A phenylalanine on a helix, flanked by a methionine, a proline and a tryptophan, was the landmark of this site on a lytic transglycosylase domain-containing protein from Gammaproteobacteria. The binder was a helical miniprotein of 76 residues. All structures and effects on binding here were computed from a model's assessment of the interface, and none was measured.

Target sequence: MDMQQRLAHFLADPAERLDLLTRVHQQASELNLPPELVLSVIEVESTFDRYAISRVGAQGLMQVMPFWKDEIGRGDDNLTDTPTNLRYGCHILRFYLDREHQNLNRALAAYNGSSGSLRYPNKVRAAWENHWRTAPLDW

Starting binder: METERERRIREEVVKRLPKKMEYVKRIAEENGITDEREIRRLVSNALYNVFKELSKKYGVPVIFVWHAFMSYLNSQ

Backbone model:
């Protein structure tokens, strides 16, 4: 299954798709995350709109809240810059996975700020199952 | 289950929000900012300042204040 073709539903420019897939793969690999999980989070958070900003100020592809700049980055970082946003989002996801002892549902709920609810985890897992998985899920 | 500390912090965030939103609106108007994305950046900065203030007041990480705030939003 060609990830370029799957991503075309969201991004029309082939060069942009290749750049995004390359960066997702790099960041996910560095942090021992499935790239398909990261793509699923991006879909649910922003539908691949790198300029998305929520009503409470979450920014970019992975909808990173700016307070994370003081936790894991620098205050002058631009969270709508794709490489920067992916670095933050993947680190945050890894942080919650480790804190929740690799429990994906709890980590995803915490990522979204909705601990105790399966609504967000179910959305991400549905995106993974329906759009991004390349093999049977073992998560 | 929300602890007493989480509840106090959540209530303080909620109490400070209206004035911060009014400030954001005033700044946007004064600077001719009409783009919704840029207004949301101003909101984000205002919220972050509230989180930092309460983090310092209660001796907790900013992330703890954010989680307390998000539990309020999710209960609306």

That phenylalanine, target F67, was surrounded by binder Y48, V62, I63 and W66. The binder's second helix ran along the target loop from Y51 to G57, while its third helix reached target F95, Y96 and the stretch from A110 to S114. Every mutation below was made in the binder and judged against the running best.

## Trial 1: F51Y

F51Y added a hydroxyl to a second-helix phenylalanine that had no consistent contact with the target. It was predicted to be severely damaging. The variant could not be placed reliably on the target, so contacts offered no explanation; one possibility was that the hydroxyl fitted poorly in nonpolar surroundings.

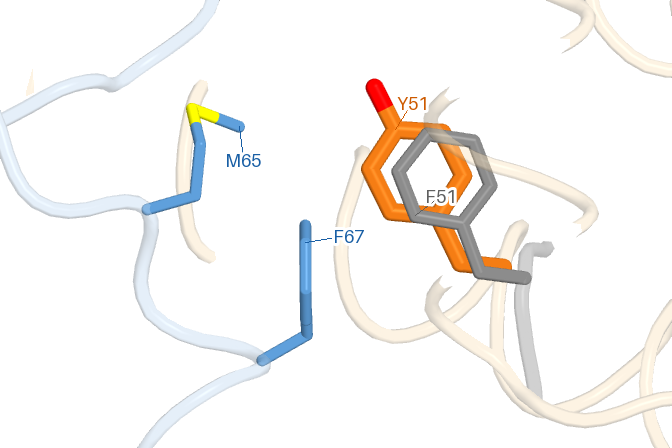
Binder F51Y near target M65 and F67, with the old side chain in gray, the new one in orange and target residues in blue. Only one of the repeated predictions is pictured each time, with dashes for its possible hydrogen bonds; the text goes by what most predictions agree on, which may be fewer bonds.

## Trial 2: L47K and L73Y

Both replaced leucines faced target V56, with L47 resting against it and L73 only grazing it. The pair of mutations was predicted to be damaging, and no dependable binding arrangement emerged. A charged lysine beside a nonpolar valine was a plausible cause, although the bulkier tyrosine could also have contributed.

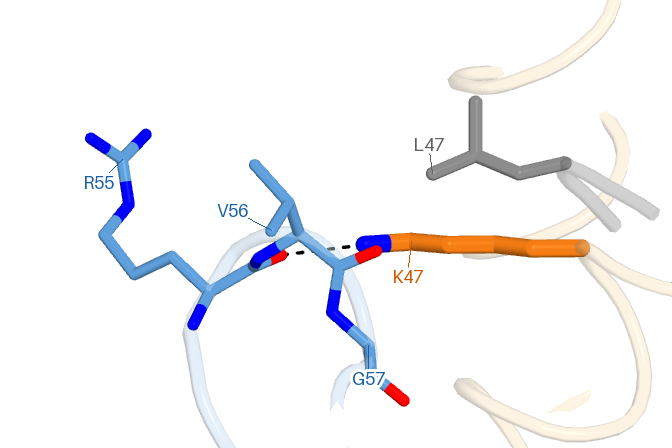
Binder L47K beside target R55, V56 and G57.

## Trial 3: S44N and Y48R

Binder S44 lay against target G57, while Y48 met target F67 and hydrogen-bonded to target D70. Changing them to asparagine and arginine was predicted to be damaging. The binder's position became uncertain. Crowding at the glycine or loss of the aromatic ring might have been responsible, but the two were not separated.

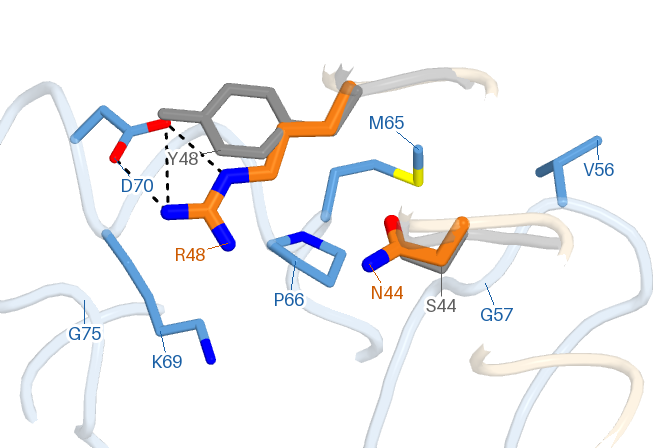
Binder S44N and Y48R with target residues including G57, P66 and D70.

## Trial 4: R37H and L47I

R37H replaced an arginine that formed a salt bridge with target D49 and leaned on target Y51, while L47I reshaped the side chain against target V56. Together they were predicted to be advantageous, and both entered the running best.

Binder H37 hydrogen-bonded to the backbone of target Y51 and touched target I53, and I47 stayed against target V56. Either a closer fit of histidine to the loop or a better match of isoleucine to the valine could have outweighed the lost salt bridge.

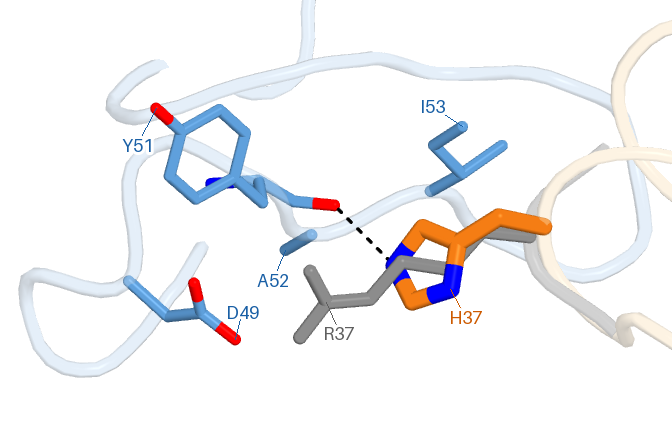
Binder R37H among target D49, Y51, A52 and I53.

## Trial 5: L73V

L73V shortened the third-helix leucine that brushed target V56. The change was predicted to be damaging. Valine made no lasting target contact, and binder R40 lost target S54 and R55 while binder I63 lost target Y96. New hydrogen bonds from binder S44 apparently did not compensate. Valine's shorter reach or lower helix propensity may have altered how the helices sat.

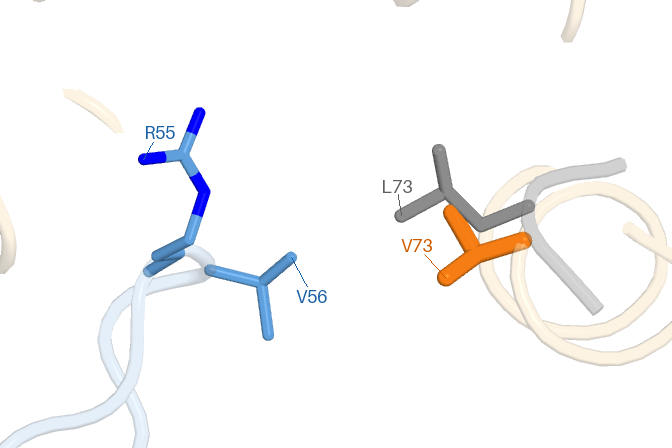
Binder L73V near target R55 and V56.

## Trial 6: R40Q

Binder R40 stretched along target I53, S54 and R55 and hydrogen-bonded to the I53 backbone. Glutamine in its place was predicted to be very damaging, leaving no trustworthy model of the complex. It probably lacked the reach to cover the loop and bond to its backbone at once.

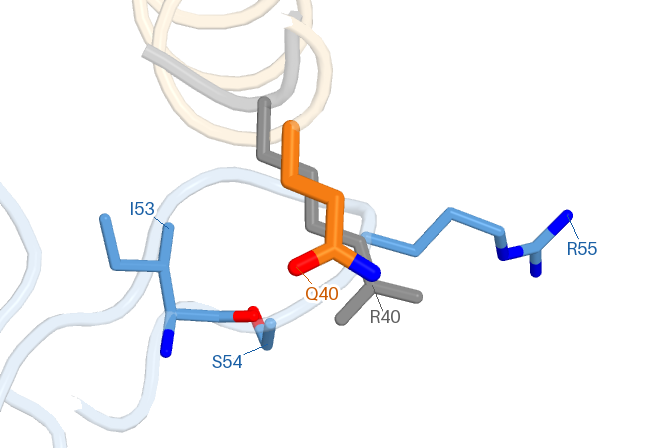
Binder R40Q, with the variant laid onto the earlier design's pose, beside target I53, S54 and R55.

## Trial 7: V62K

V62K put a long, positively charged side chain where a third-helix valine had touched target F67. This was predicted to be strongly advantageous and was carried forward.

The lysine kept the F67 contact and added a salt bridge to target D70. Its hydrocarbon stem seemed to do the valine's job while its amine reached the neighboring acid. Elsewhere, binder S44 gained a hydrogen bond to the backbone of target G57 and binder I63 met target F95, though binder R41 left target I53.

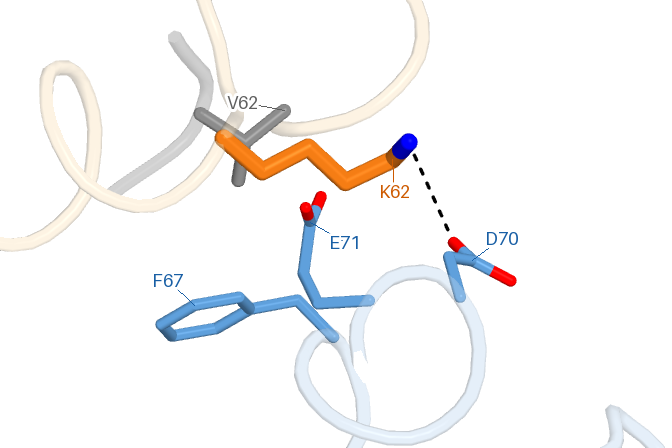
Binder V62K with target F67, D70 and E71.

## Trial 8: I47L

I47L restored the original leucine where isoleucine sat against target V56. The reversal was predicted to be damaging. Leucine touched the same valine, so the contacts did not explain the difference. Isoleucine's branch near the backbone may have fitted more snugly, which suggested that it had supplied some of the gain in trial 4.

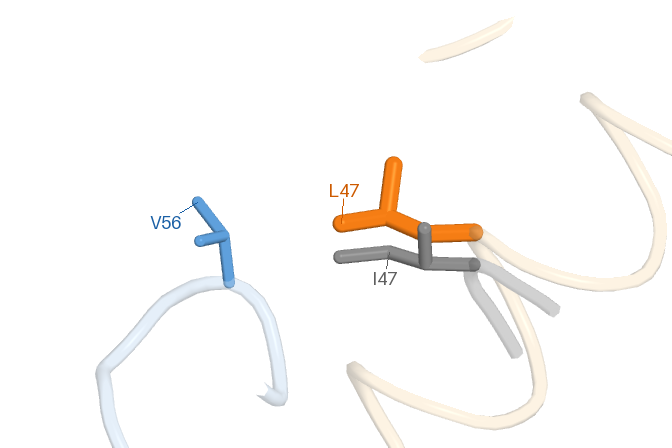
Binder I47L against target V56.

## Trial 9: I47L and S71E

The same reversal opposite target V56 was combined with S71E, at a serine that skimmed target G113. This version was also predicted to be damaging. Both new residues kept their predecessors' contacts, and binder R41 regained target I53. I47L could have accounted for the loss by itself, and the glutamate did not rescue it.

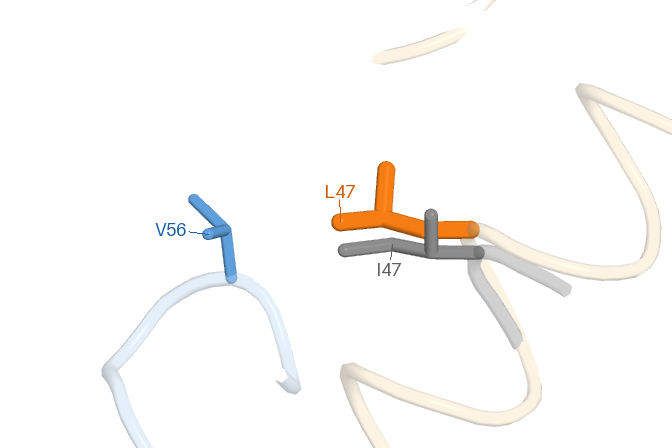
Binder I47L, one mutation of the pair, next to target V56.

## Trial 10: M70Y

At binder position 70, tyrosine replaced a methionine lying over target G113. The effect was predicted to be highly damaging. The ring reached both target G113 and S114, and some contacts appeared elsewhere, but binder H67 no longer nestled against target Y96 and A110. A rigid ring may have propped the helix away from a surface that flexible methionine could follow.

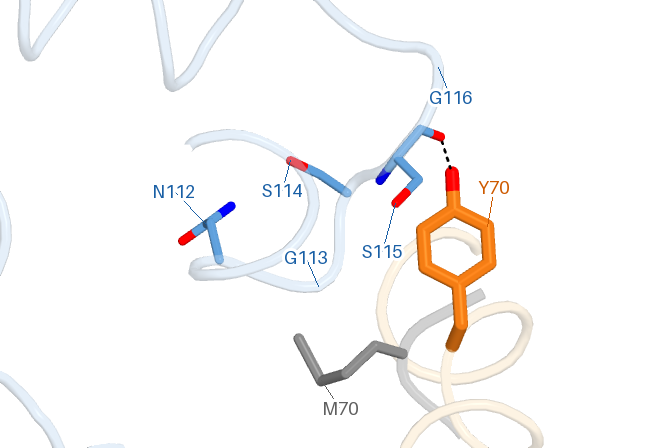
Binder M70Y along the target stretch from N112 to G116.

## Trial 11: I47V and F51Y

In the running best, binder I47 touched target V56, and binder F51 had come into contact with target F67. Substituting valine and tyrosine was predicted to be strongly damaging.

V47 moved onto target G57 and P66, while the new tyrosine met target M65 and hydrogen-bonded to the backbone of target V56. Binder H37 lost its backbone bond, and binder R40 switched its own from target I53 to target Y51. The helix appeared to have slipped along the loop. F51Y was a suspect after trial 1, but valine's share remained unknown.

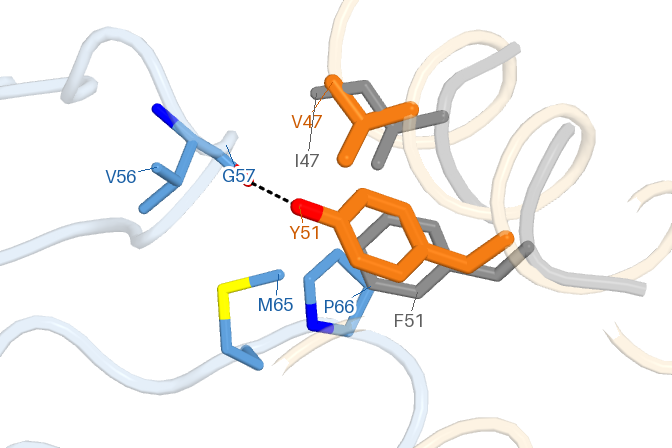
Binder I47V and F51Y, with the old binder laid onto the new pose, near target V56, G57, M65 and P66.

## Trial 12: I47V and K62V

Valines replaced both I47, the partner of target V56, and K62, which spanned target F67 and D70. A heavily damaging effect was predicted. V47 scarcely reached V56, and V62 kept F67 but could not form the salt bridge; binder Y48 also stopped pressing against D70. Undoing trial 7 probably explained much of the drop, with the smaller residue at 47 perhaps adding to it.

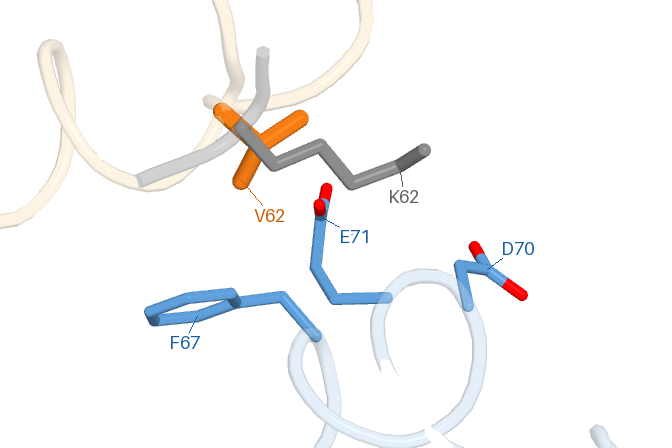
Binder K62V beside target F67, D70 and E71.

## Trial 13: V43L

V43L enlarged a second-helix residue that had only a glancing contact with target R55. It was predicted to be severely damaging. Leucine found no stable partner on the target, binder R40 came away from target S54 and R55, and binder F51 lost target F67. The extra bulk may have disturbed the binder's own packing and shifted these interface residues.

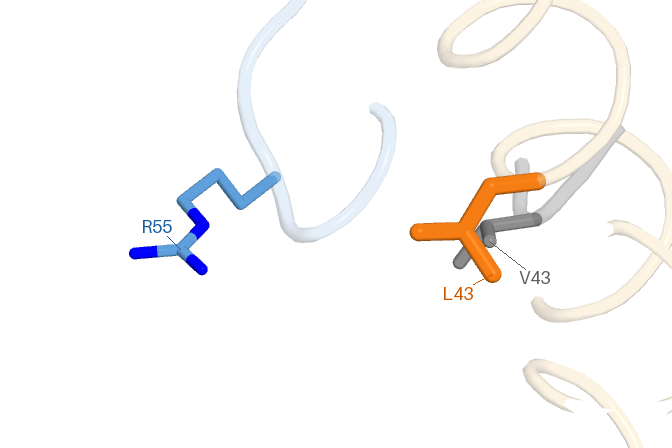
Binder V43L near target R55.

## Trial 14: M21V

On the first helix, M21V shortened a methionine in light contact with target R55 and V56. Valine here was predicted to be very damaging. It no longer reached the target consistently, but such faint contacts hardly explained so large a loss. Methionine might also have supported the packing between the binder's helices.

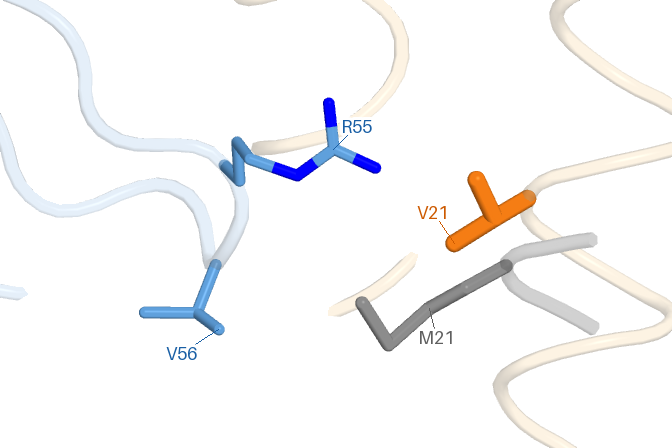
Binder M21V with target R55 and V56.

## Trial 15: W66F

Binder W66 lay among target M65, F67, N112 and G113. Exchanging it for phenylalanine was predicted to be advantageous, and the variant became the running best.

F66 kept target M65, F67 and G113 while giving up N112. Meanwhile, binder R41, F51 and K62 settled against target I53, M65 and D70, respectively. The smaller ring probably preserved the useful nonpolar contact while letting the surrounding residues sit closer.

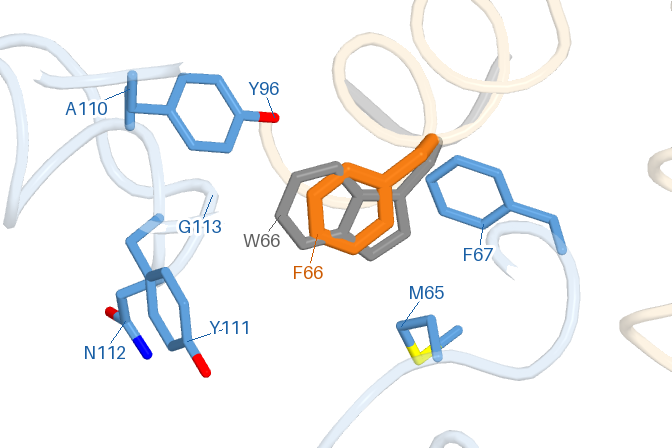
Binder W66F among target residues including M65, F67, N112 and G113.

## Trial 16: N74H

N74H changed an asparagine near the binder's end that hydrogen-bonded to the backbone of target G113. Histidine was predicted to be tolerated, with essentially no change, so the running best kept asparagine. The ring lay against target S114 and the hydrogen bond disappeared, apparently an even trade.

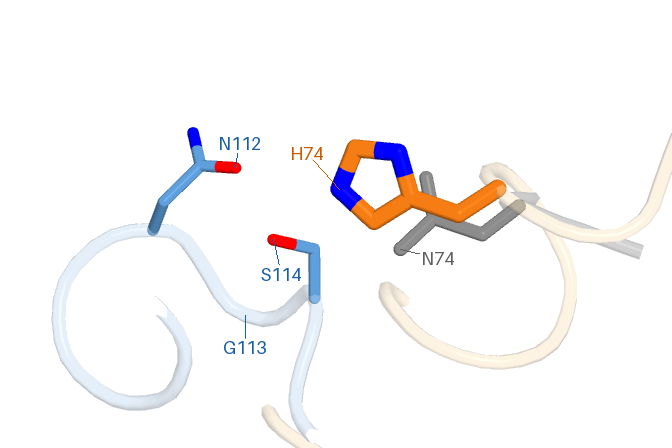
Binder N74H next to target N112, G113 and S114.

## Trial 17: R41Q and N74H

R41Q, at an arginine resting on target I53, was paired with N74H, at the asparagine bonded to target G113. The combination was predicted to be strongly damaging.

Q41 still touched I53, and H74 both bonded to the G113 backbone and met target S114. However, binder R40 lost target R55, and binder K62 fitted less closely against target D70. Since N74H alone had been neutral, the likely cause was R41Q, through lost length or charge, or its interplay with the histidine.

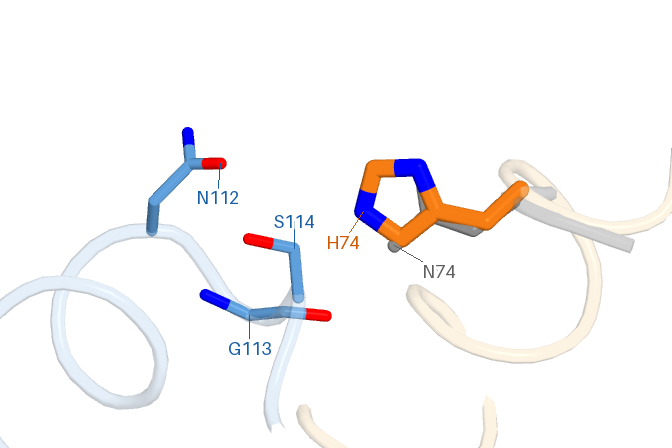
Binder N74H, from the double mutation, with target N112, G113 and S114.

## The overall best and what the target favored

The overall best came from trial 15 and carried R37H, L47I, V62K and W66F. Its predicted binding was far better than that of the starting design, and its interface was modelled with confidence.

Final binder: METERERRIREEVVKRLPKKMEYVKRIAEENGITDEHEIRRLVSNAIYNVFKELSKKYGVPKIFVFHAFMSYLNSQ

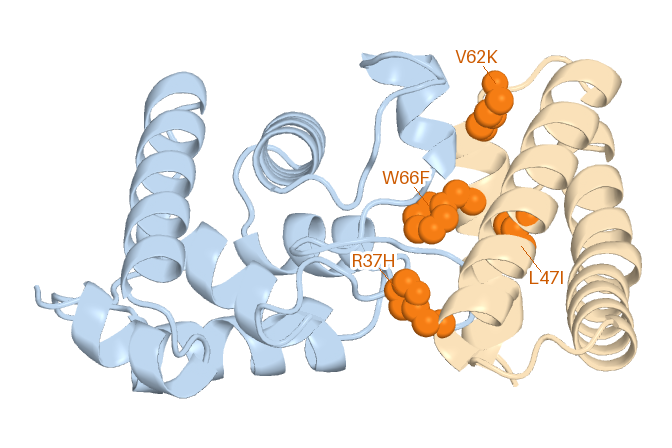
The whole final complex, with the target in pale blue, the binder in pale orange and side chains that differ from the start as orange spheres.

Around target F67, the predictions favored a nonpolar collar with polar groups reaching target D70. Binder K62 served both purposes and gave the clearest gain, and Y48 played a similar double role. Phenylalanine was preferred to tryptophan at binder position 66 and to tyrosine at 51. Binder I63 and H67 extended the interface to target Y96, although neither was varied.

Along the target loop from Y51 to G57, the favored design combined backbone hydrogen bonds from binder H37, R40 and S44 with isoleucine at 47 against target V56. The evidence was direct for R40 and I47, indirect for keeping R41, and unresolved for H37 and S44 individually. Over target G113, the predictions preferred flexible methionine at binder position 70 and accepted asparagine or histidine at 74.

The changes to avoid, according to the predictions, were shortening the binder's loop-facing arginines at 40 and 41, placing tyrosine at 51 or 70, and resizing M21, V43 or L73, which mattered despite hardly touching the target.